The target, an acyl-CoA synthetase from Vibrio or one domain of it, had the sequence: MKKLALLTASIIMTSSAFASNITLTEQKNVDLGTFQSKEQALDAGFNLSESLQNMSSSELRAKLGLFTYTNVHDVNIDDSNVVIEEVAYARDDIQYRAILNVDYHFDAMRSND

The starting binder, an antibody Fv, had the sequence: VH: QVQLQESGAELVRPGASVKLSCKASGYTITDYIMNWVKQRPGQGLEWIGNIYPADGDTNYNQKFKDKATLTVDKSSNTAYIQLSSPTSEDSAVYYCTREGELEDYWGQGTTLTVSA VL: DIQLTQSPALMSASPGEKVTMTCSASSSIGAIYWYQQKPRSSPKPWIYLAYILASGVPARFSGSGSGTSYSLTISSMEAEDAATYYCQQRYSKPRTFGGGTKLELK

Structure prediction before any mutation:
């Protein structure tokens, strides 16, 4: 369990009165670890971003960990960006951490109705 | 600990349908995509298709669309591949593999032999 | 279908040698996955997304590449590294594997 962290989820709910389906918008932050060069860190981030862009809604449901919602469908990637951080393990040992931030939305069933 | 335990080796006659199983433990099968992969001796690896067990949604390699049927039994936490009308070309090792966020897990493989 | 061509098909290396093998795609892809397979064993995930080592993979392994050209490198060959290595693309359906590179200990 490891190179992947769910850091934050921001939920913006749009609902019609008493409708069973709602649209949710969330963000996932994927920590890809550290790399010896900035180019490698960028490549890792954009490789993951391209992979997600080519997934079906069902594949995205699994990859984004949306199993806690009911009747998830129409999962779409809205935007992504790669963040690079310099990490110094010693004065002469600087590595590059890549984090992919992914914005997405999906439809799910409102529970308990 | 995630494990995928595949059914034991099978010896079948040509034309007799066969169903191979992949029992998942250490996680709920509906949470992740299950892929199936074929490996014939000396011929490398071929992706057969996958299934999202929560709703049964499937994607098939067109090569296997008329050969393989992927299903899931949620109550037993088990995925299945059914092979119709087997021929000698279907003799191979069949792997189930769970695709996670990054980590994949592979079953040990099931050897299918279609006797001539 | 996207073809993956691995080169060389067969190679050997002595302990301590640097090893590099390649995987070329017939069209641009977003990611490559590498597997190690030893006789009588299932393929083991080895490198994800061209760069990320799977759990338990020694640090002497690295991956690189983008677009149509990808590589797996072993900085210093060890006897346990003798295996067949496969690449896979998951960018386009059907997902496809390369034909493999068999690495032998010299």
């Amino acid at each position: 369990m490891k190179k992947l962290a769910l850091l934050t989820a921001s939920i913006i709910m749009t609902s019609s009165a008493f409708a069973s389906n709602i649209t949710l918008t969330e963000q996932k932050n994927v920590d890809l670890g550290t790399f010896q060069s900035k180019e490698q860190a960028l490549d890792a981030g954009f490789n993951l971003s391209e992979s997600l862009q080519n997934m079906s809604s069902s594949e995205l449901r699994a990859k984004l960990g949306l199993f806690t919602y009911t009747n998830v469908h129409d999962v779409n990637i809205d935007d992504s960006n790669v963040v690079i951080e310099e990490v110094a393990y010693a004065r002469d040992d600087i590595q590059y951490r890549a984090i992919l931030n992914v914005d997405y939305h999906f439809d799910a069933m409102r529970s308990n109705d | 600990q995630v494990q995928l335990q595949e059914s034991g080796a099978e010896l079948v006659r040509p034309g007799a349908s066969v169903k191979l199983s992949c029992k998942a433990s250490g996680y709920t099968i509906t949470d992740y995509i299950m892929n199936w992969v074929k490996q014939r001796p000396g011929q490398g690896l071929e992706w057969i298709g996958n299934i999202y067990p929560a709703d049964g949604d499937t994607n098939y390699n067109q090569k296997f669309k008329d050969k393989a049927t992927l299903t899931v039994d949620k109550s037993s936490n088990t995925a299945y591949i059914q092979l119709s009308s087997p021929t000698s070309e279907d003799s191979a090792v069949y792997y189930c593999t769970r695709e996670g966020e990054l980590e994949d897990y592979w079953g040990q493989g099931t050897t299918l032999t279609v006797s001539a | 279908d996207i073809q993956l061509t691995q080169s060389p098909a067969l190679m050997s290396a002595s302990p301590g040698e640097k090893v590099t093998m390649t995987c070329s795609a017939s069209s641009s892809i977003g990611a490559i996955y590498w597997y190690q397979q030893k006789p009588r064993s299932s393929p083991k995930p080895w490198i994800y997304l061209a760069y990320i080592l799977a759990s338990g993979v020694p640090a002497r392994f690295s991956g690189s590449g983008s677009g149509t050209s990808y590589s797996l490198t072993i900085s210093s060959m060890e006897a346990e590294d003798a295996a067949t290595y496969y690449c896979q693309q998951r960018y386009s359906k059907p997902r496809t594997f390369g034909g493999g590179t068999k690495l032998e200990l010299k």

Residues are numbered sequentially along each chain, and those marked heavy or light belong to the binder. The site lay mainly on a helical surface of the target. The heavy chain faced the charged stretch around E59, R61 and K63 and reached K28 and F67. The light chain met hydrophobic L32, F35 and L48, polar Q40, D43 and N54, and also E59. All structures and binding effects described here were computed rather than measured, and could be mistaken.

## Design 1: light 51

The first substitution was Y to R at light position 51, where tyrosine had rested against target F35, Q40, D43 and A44 and hydrogen-bonded to D43. Compared with the starting binder, it produced looser predicted binding and was dropped. The variant could not be placed reliably on the target, but losing the ring's broad packing surface was a plausible cause.

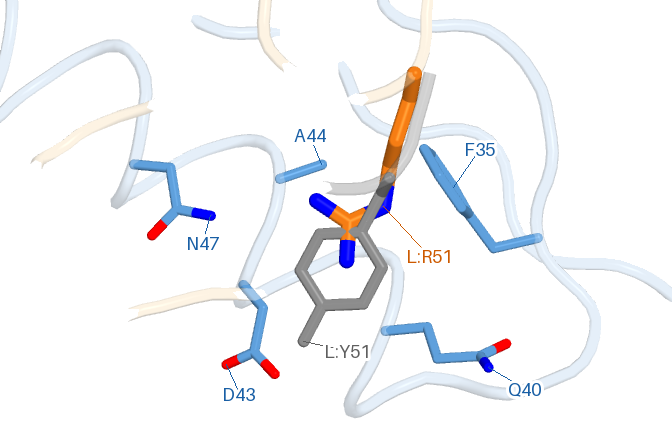
Y to R at light position 51, with the old side chain in gray, the new one in orange, and target F35, Q40, D43, A44 and N47 in blue. In every panel, a dashed line is a polar contact in that particular model; the discussion ignores those that don't recur across predictions.

## Design 2: heavy 100 and 102, light 30

This design combined G to K at heavy position 100, L to I at heavy position 102 and G to Q at light position 30. The backbone of heavy G100 had hydrogen-bonded to target K63, while heavy L102 had grazed K63 and light G30 had grazed N47 and E50. Binding was computed for the combination, which hurt it severely, and the starting binder was retained. No dependable complex emerged. Long side chains may have crowded the spaces that glycine had fitted, although no single substitution could be blamed.

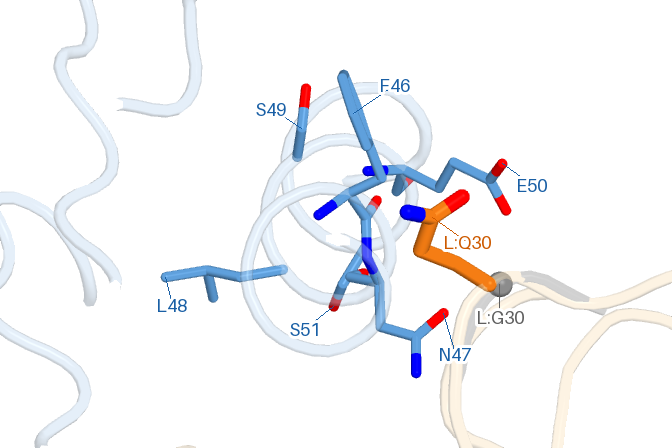
G to Q at light position 30, overlaid on the earlier design's pose beside target F46 through S51.

## Design 3: heavy 31 and 33

D to K at heavy position 31 was paired with I to V at heavy position 33. The aspartate had lain against target F67, and the isoleucine against E59 and A62. The substitutions compromised predicted affinity and were discarded. Their contacts were uncertain, leaving charge reversal and reduced packing by the smaller valine as possible causes.

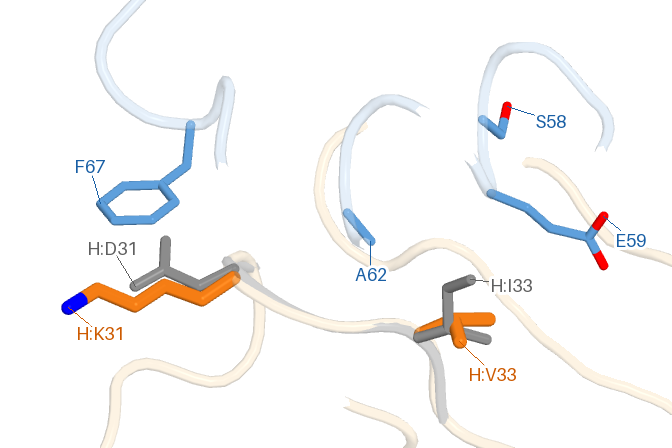
D to K at heavy position 31 and I to V at heavy position 33, overlaid on the earlier pose near target S58, E59, A62 and F67.

## Design 4: heavy 31, light 31 and 52

The substitutions were D to E at heavy position 31, A to Q at light position 31 and I to Y at light position 52. Heavy D31 had contacted target F67, light A31 had brushed N47, and light I52 had packed against K3 and L32. According to the prediction, the set made the binder worse at holding the target, and it was not kept. All the replacements were larger, so crowding was conceivable, but no trustworthy pose was available to show it.

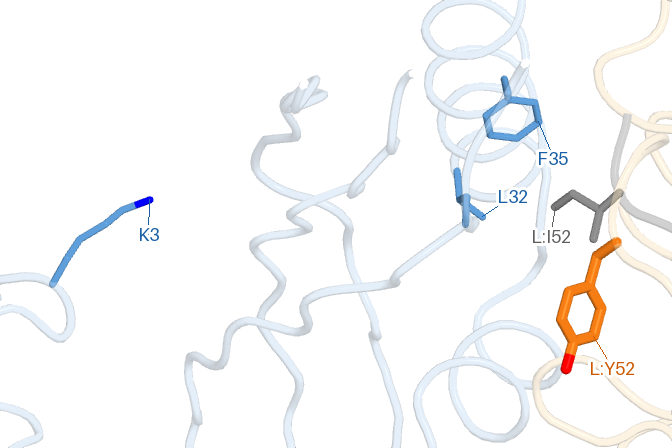
I to Y at light position 52, with target K3, L32 and F35.

## Design 5: light 52

I to V at light position 52 shortened the side chain that had touched target K3 and L32. Applied to the starting design, it yielded a binder predicted to be about equivalent, so isoleucine stayed. Valine kept the contact with L32 but lost K3, suggesting that the latter contributed little.

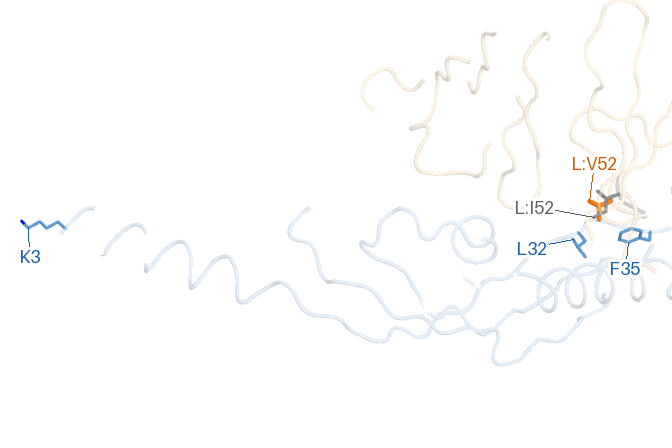
I to V at light position 52, with target K3, L32 and F35.

## Design 6: heavy 54

A to L at heavy position 54 enlarged a residue that had only just reached target R61. The predicted result: essentially no change in binding, and alanine was retained. Leucine packed against R61, whose hydrocarbon stem can accommodate a nonpolar neighbor, but this contact alone apparently added little.

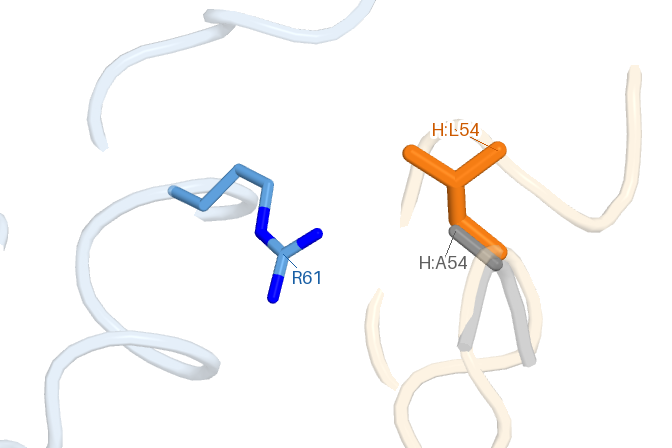
A to L at heavy position 54, beside target R61.

## Design 7: heavy 31, light 29

D to E at heavy position 31 came with I to N at light position 29. The aspartate had rested on target F67, and the isoleucine had skimmed E50. Compared with the starting binder, the pair produced tighter predicted binding, and both substitutions were carried forward.

Heavy E31 still met F67, whereas light N29 had no persistent target contact. Elsewhere, heavy N50 and D55 gained hydrogen bonds to target E59 and S58, respectively, and heavy L102 settled against L32. Heavy Y52 lost its hydrogen bond to R61, and light Y91 its packing on N54. The benefit may therefore have come from a shift across the interface, and neither substitution could be credited alone.

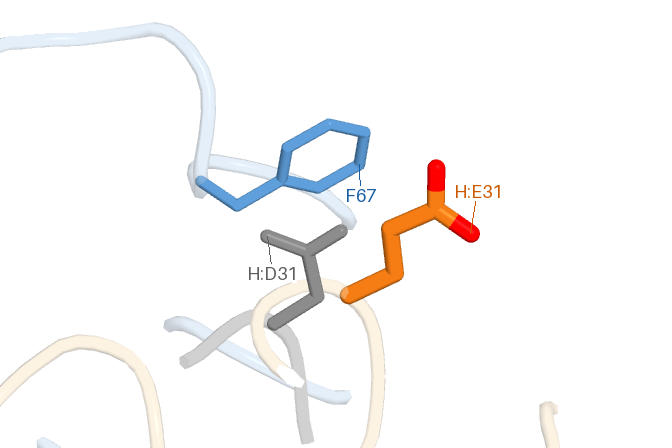
D to E at heavy position 31, beside target F67.

## Design 8: light 51

Y to R at light position 51 was repeated in the new background, where tyrosine had covered target F35, Q40 and D43 and hydrogen-bonded to D43. Binding was modelled for this substitution, which hurt it, and tyrosine was kept. Arginine formed a salt bridge with D43 and still touched Q40, but left F35. Light R95 gained a salt bridge with E59, while heavy D55 lost its bond to S58. The added charge pairing apparently did not replace what the aromatic ring had supplied.

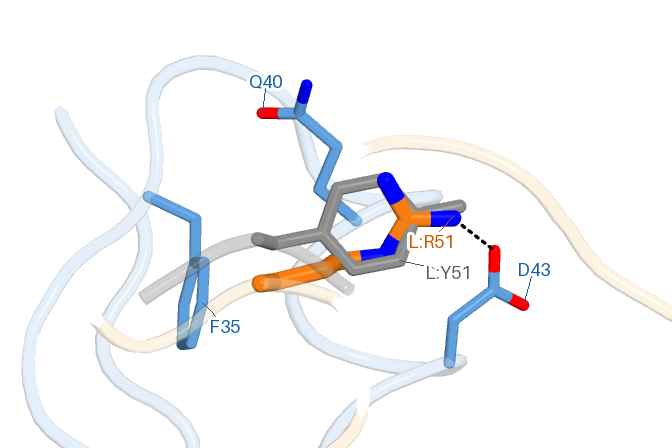
Y to R at light position 51, with target F35, Q40 and D43.

## Design 9: heavy 101, light 51 and 93

This design joined E to Q at heavy position 101, Y to K at light position 51 and K to T at light position 93. Heavy E101 and light K93 had formed salt bridges with target K28 and E59, respectively, and light Y51 had contacted F35, Q40 and D43. The substitutions greatly compromised predicted affinity and were rejected. The complex could not be modelled with confidence, but removing complementary charges together with the ring probably weakened separate parts of the interface at once.

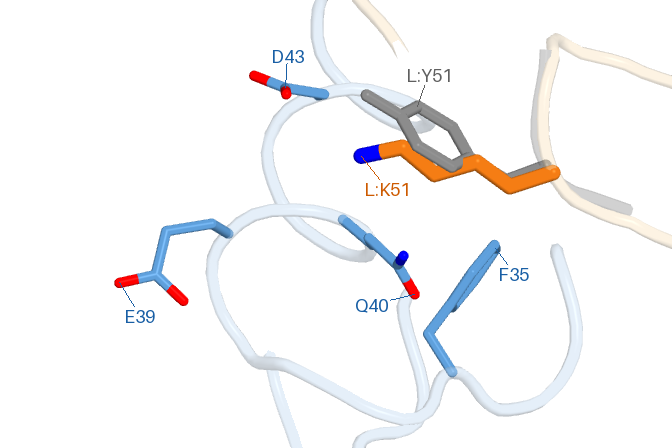
Y to K at light position 51, overlaid on the earlier pose near target F35, E39, Q40 and D43.

## Design 10: light 90

R to K at light position 90 preserved the charge of a residue that had made a backbone hydrogen bond to target S51. According to the prediction, it made the binder better at holding the target, and this became the best design so far. Lysine scarcely reached S51, and heavy Y52 and D57 lost their packing and hydrogen bond, respectively, with S58. The contacts did not explain the improvement.

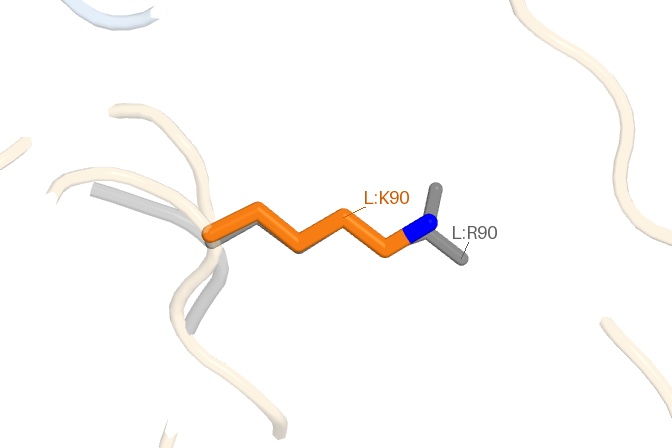
R to K at light position 90, with no target residue near enough to be drawn.

## Design 11: heavy 33, light 51

I to F at heavy position 33 accompanied Y to R at light position 51. The isoleucine had contacted target E59 and A62, and the tyrosine F35, Q40, D43 and A44. Applied to the best design so far, the pair yielded a binder predicted to be far looser, and was abandoned.

Arginine again paired with D43 and gave up F35. Phenylalanine extended to S58, but despite some gains elsewhere, heavy N50 lost its bond to E59 and heavy E99 lost its packing and salt bridge with K63. The bulky ring may have disturbed these neighbors, although its effect was not isolated.

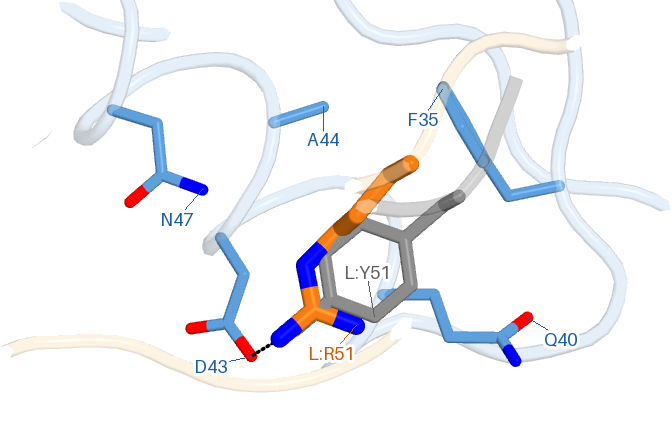
Y to R at light position 51, with target F35, Q40, D43, A44 and N47.

## Design 12: light 93

K to Q at light position 93 neutralized a residue that had formed a salt bridge with target E59 and a hydrogen bond to the backbone of N54. The predicted result: a much worse binder, so lysine remained. Glutamine kept only a hydrogen bond to E59, and contacts with target S58, V30 and N47 were lost elsewhere. Light R95 gained a salt bridge with E59 without rescuing the design, which suggested that the exact placement of the positive charge mattered.

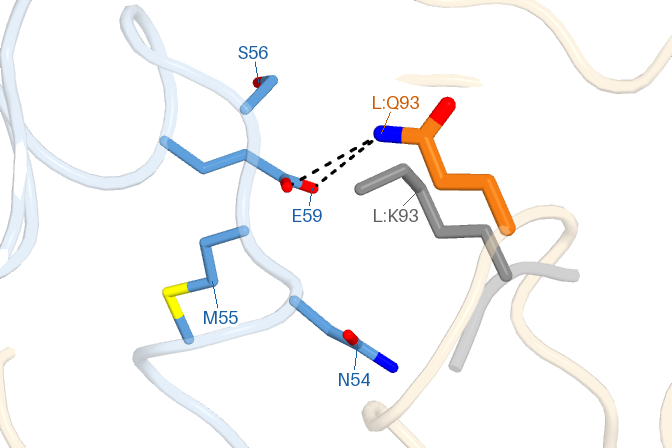
K to Q at light position 93, with target N54, M55, S56 and E59.

## Design 13: heavy 100

G to W at heavy position 100 replaced the glycine whose backbone had hydrogen-bonded to target K63. Compared with the best design so far, it produced far looser predicted binding and was set aside. Tryptophan lay against A62 and K63, but the backbone bond disappeared, and adjacent heavy E101 lost its own backbone bond to K63 and its contact with V30. The loop probably needed the small size or flexibility of glycine to present its backbone to K63.

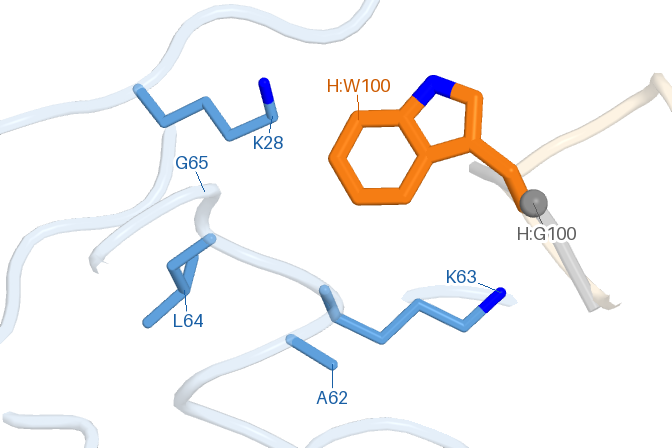
G to W at heavy position 100, with target K28, A62, K63, L64 and G65.

## Design 14: heavy 54

A to L at heavy position 54 was tried again, with alanine still in only marginal contact with target R61. Binding was computed for the substitution, which helped it, and leucine was carried forward. It now packed against F67 as well as R61. Reaching this aromatic surface plausibly explained the difference from design 6, where leucine had met R61 alone in a different sequence background.

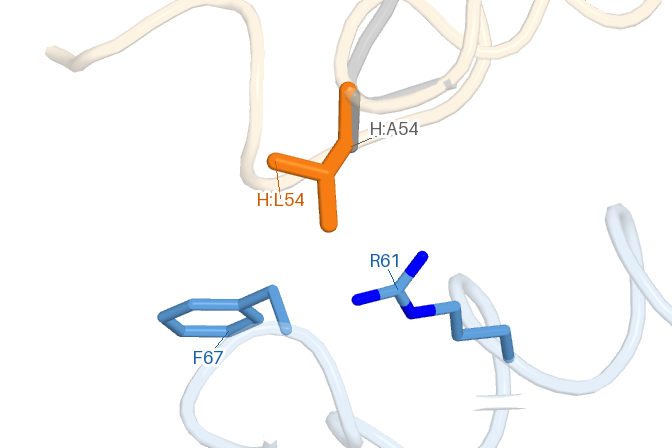
A to L at heavy position 54, with target R61 and F67.

## Design 15: heavy 33, light 91 and 92

The substitutions were I to L at heavy position 33, Y to K at light position 91 and S to Q at light position 92. Heavy I33 had contacted target E59, A62 and K63. Light Y91 had rested on E50 and bonded through its backbone to N54, which light S92 had grazed. The substitutions boosted predicted affinity, and all were kept.

Light K91 preserved the tyrosine's contacts and added a salt bridge with E50, while heavy L33 and light Q92 touched the same residues as their predecessors. Heavy E101 also gained packing on K28, and light K90 a backbone bond to S51. The new charge pair was a plausible contributor, but it was never tested alone.

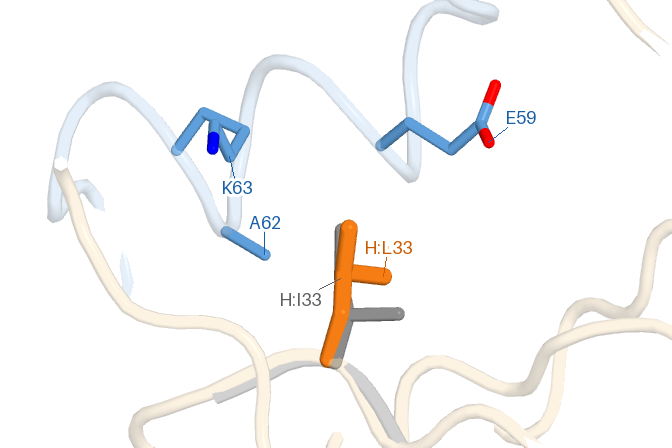
I to L at heavy position 33, with target E59, A62 and K63.

## Design 16: light 52

I to L at light position 52 altered the branching of a side chain that had lain against target L32 and F35. According to the prediction, it made the binder no better or worse at holding the target, and isoleucine was retained. Leucine met the same residues, and heavy D55 gained a salt bridge with R61 without evident benefit. As with valine, this hydrophobic patch seemed tolerant of modest changes in aliphatic shape.

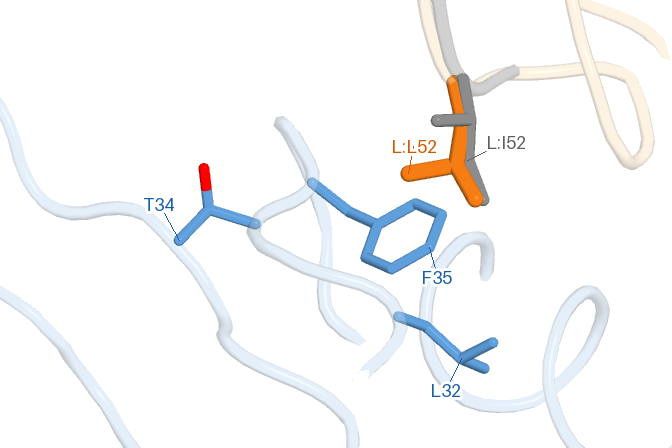
I to L at light position 52, with target L32, T34 and F35.

## The final design and the target's preferences

Design 15 was the best overall and was predicted to bind far better than the starting Fv. It carried the new residues heavy E31, L33 and L54 and light N29, K90, K91 and Q92, giving the sequence: VH: QVQLQESGAELVRPGASVKLSCKASGYTITEYLMNWVKQRPGQGLEWIGNIYPLDGDTNYNQKFKDKATLTVDKSSNTAYIQLSSPTSEDSAVYYCTREGELEDYWGQGTTLTVSA VL: DIQLTQSPALMSASPGEKVTMTCSASSSNGAIYWYQQKPRSSPKPWIYLAYILASGVPARFSGSGSGTSYSLTISSMEAEDAATYYCQQKKQKPRTFGGGTKLELK

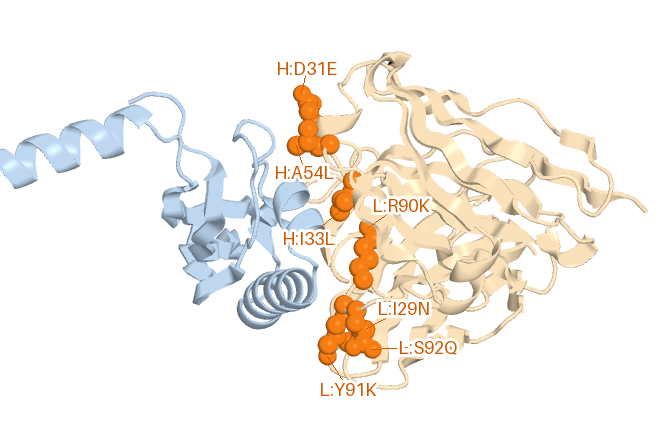
The final complex, with the target in pale blue, the binder in pale orange and side chains that differed from the start as orange spheres.

The predictions favored a binder that matched the target's charges locally. On the acidic side, this meant lysine at light position 93 against E59 and, less certainly, lysine at light position 91 against E50. On the basic side, heavy E99 and E101 paired with K63 and K28, although neither was tested alone, and glycine between them appeared to let the loop backbone bond to K63. Lysine was also preferred to arginine at light position 90, for unclear reasons.

Around these polar contacts, the predictions favored tyrosine at light position 51 across target F35, Q40 and D43, an aliphatic residue at light position 52 against L32, and leucine at heavy position 54 where it could reach F67. Leucine or isoleucine suited heavy position 33, while valine and phenylalanine appeared there only in unfavorable combinations. The changes to avoid, on this computed evidence, were adding bulk at heavy position 100, neutralizing light K93, and trading the ring of light Y51 for a positive charge, even when doing so created a salt bridge.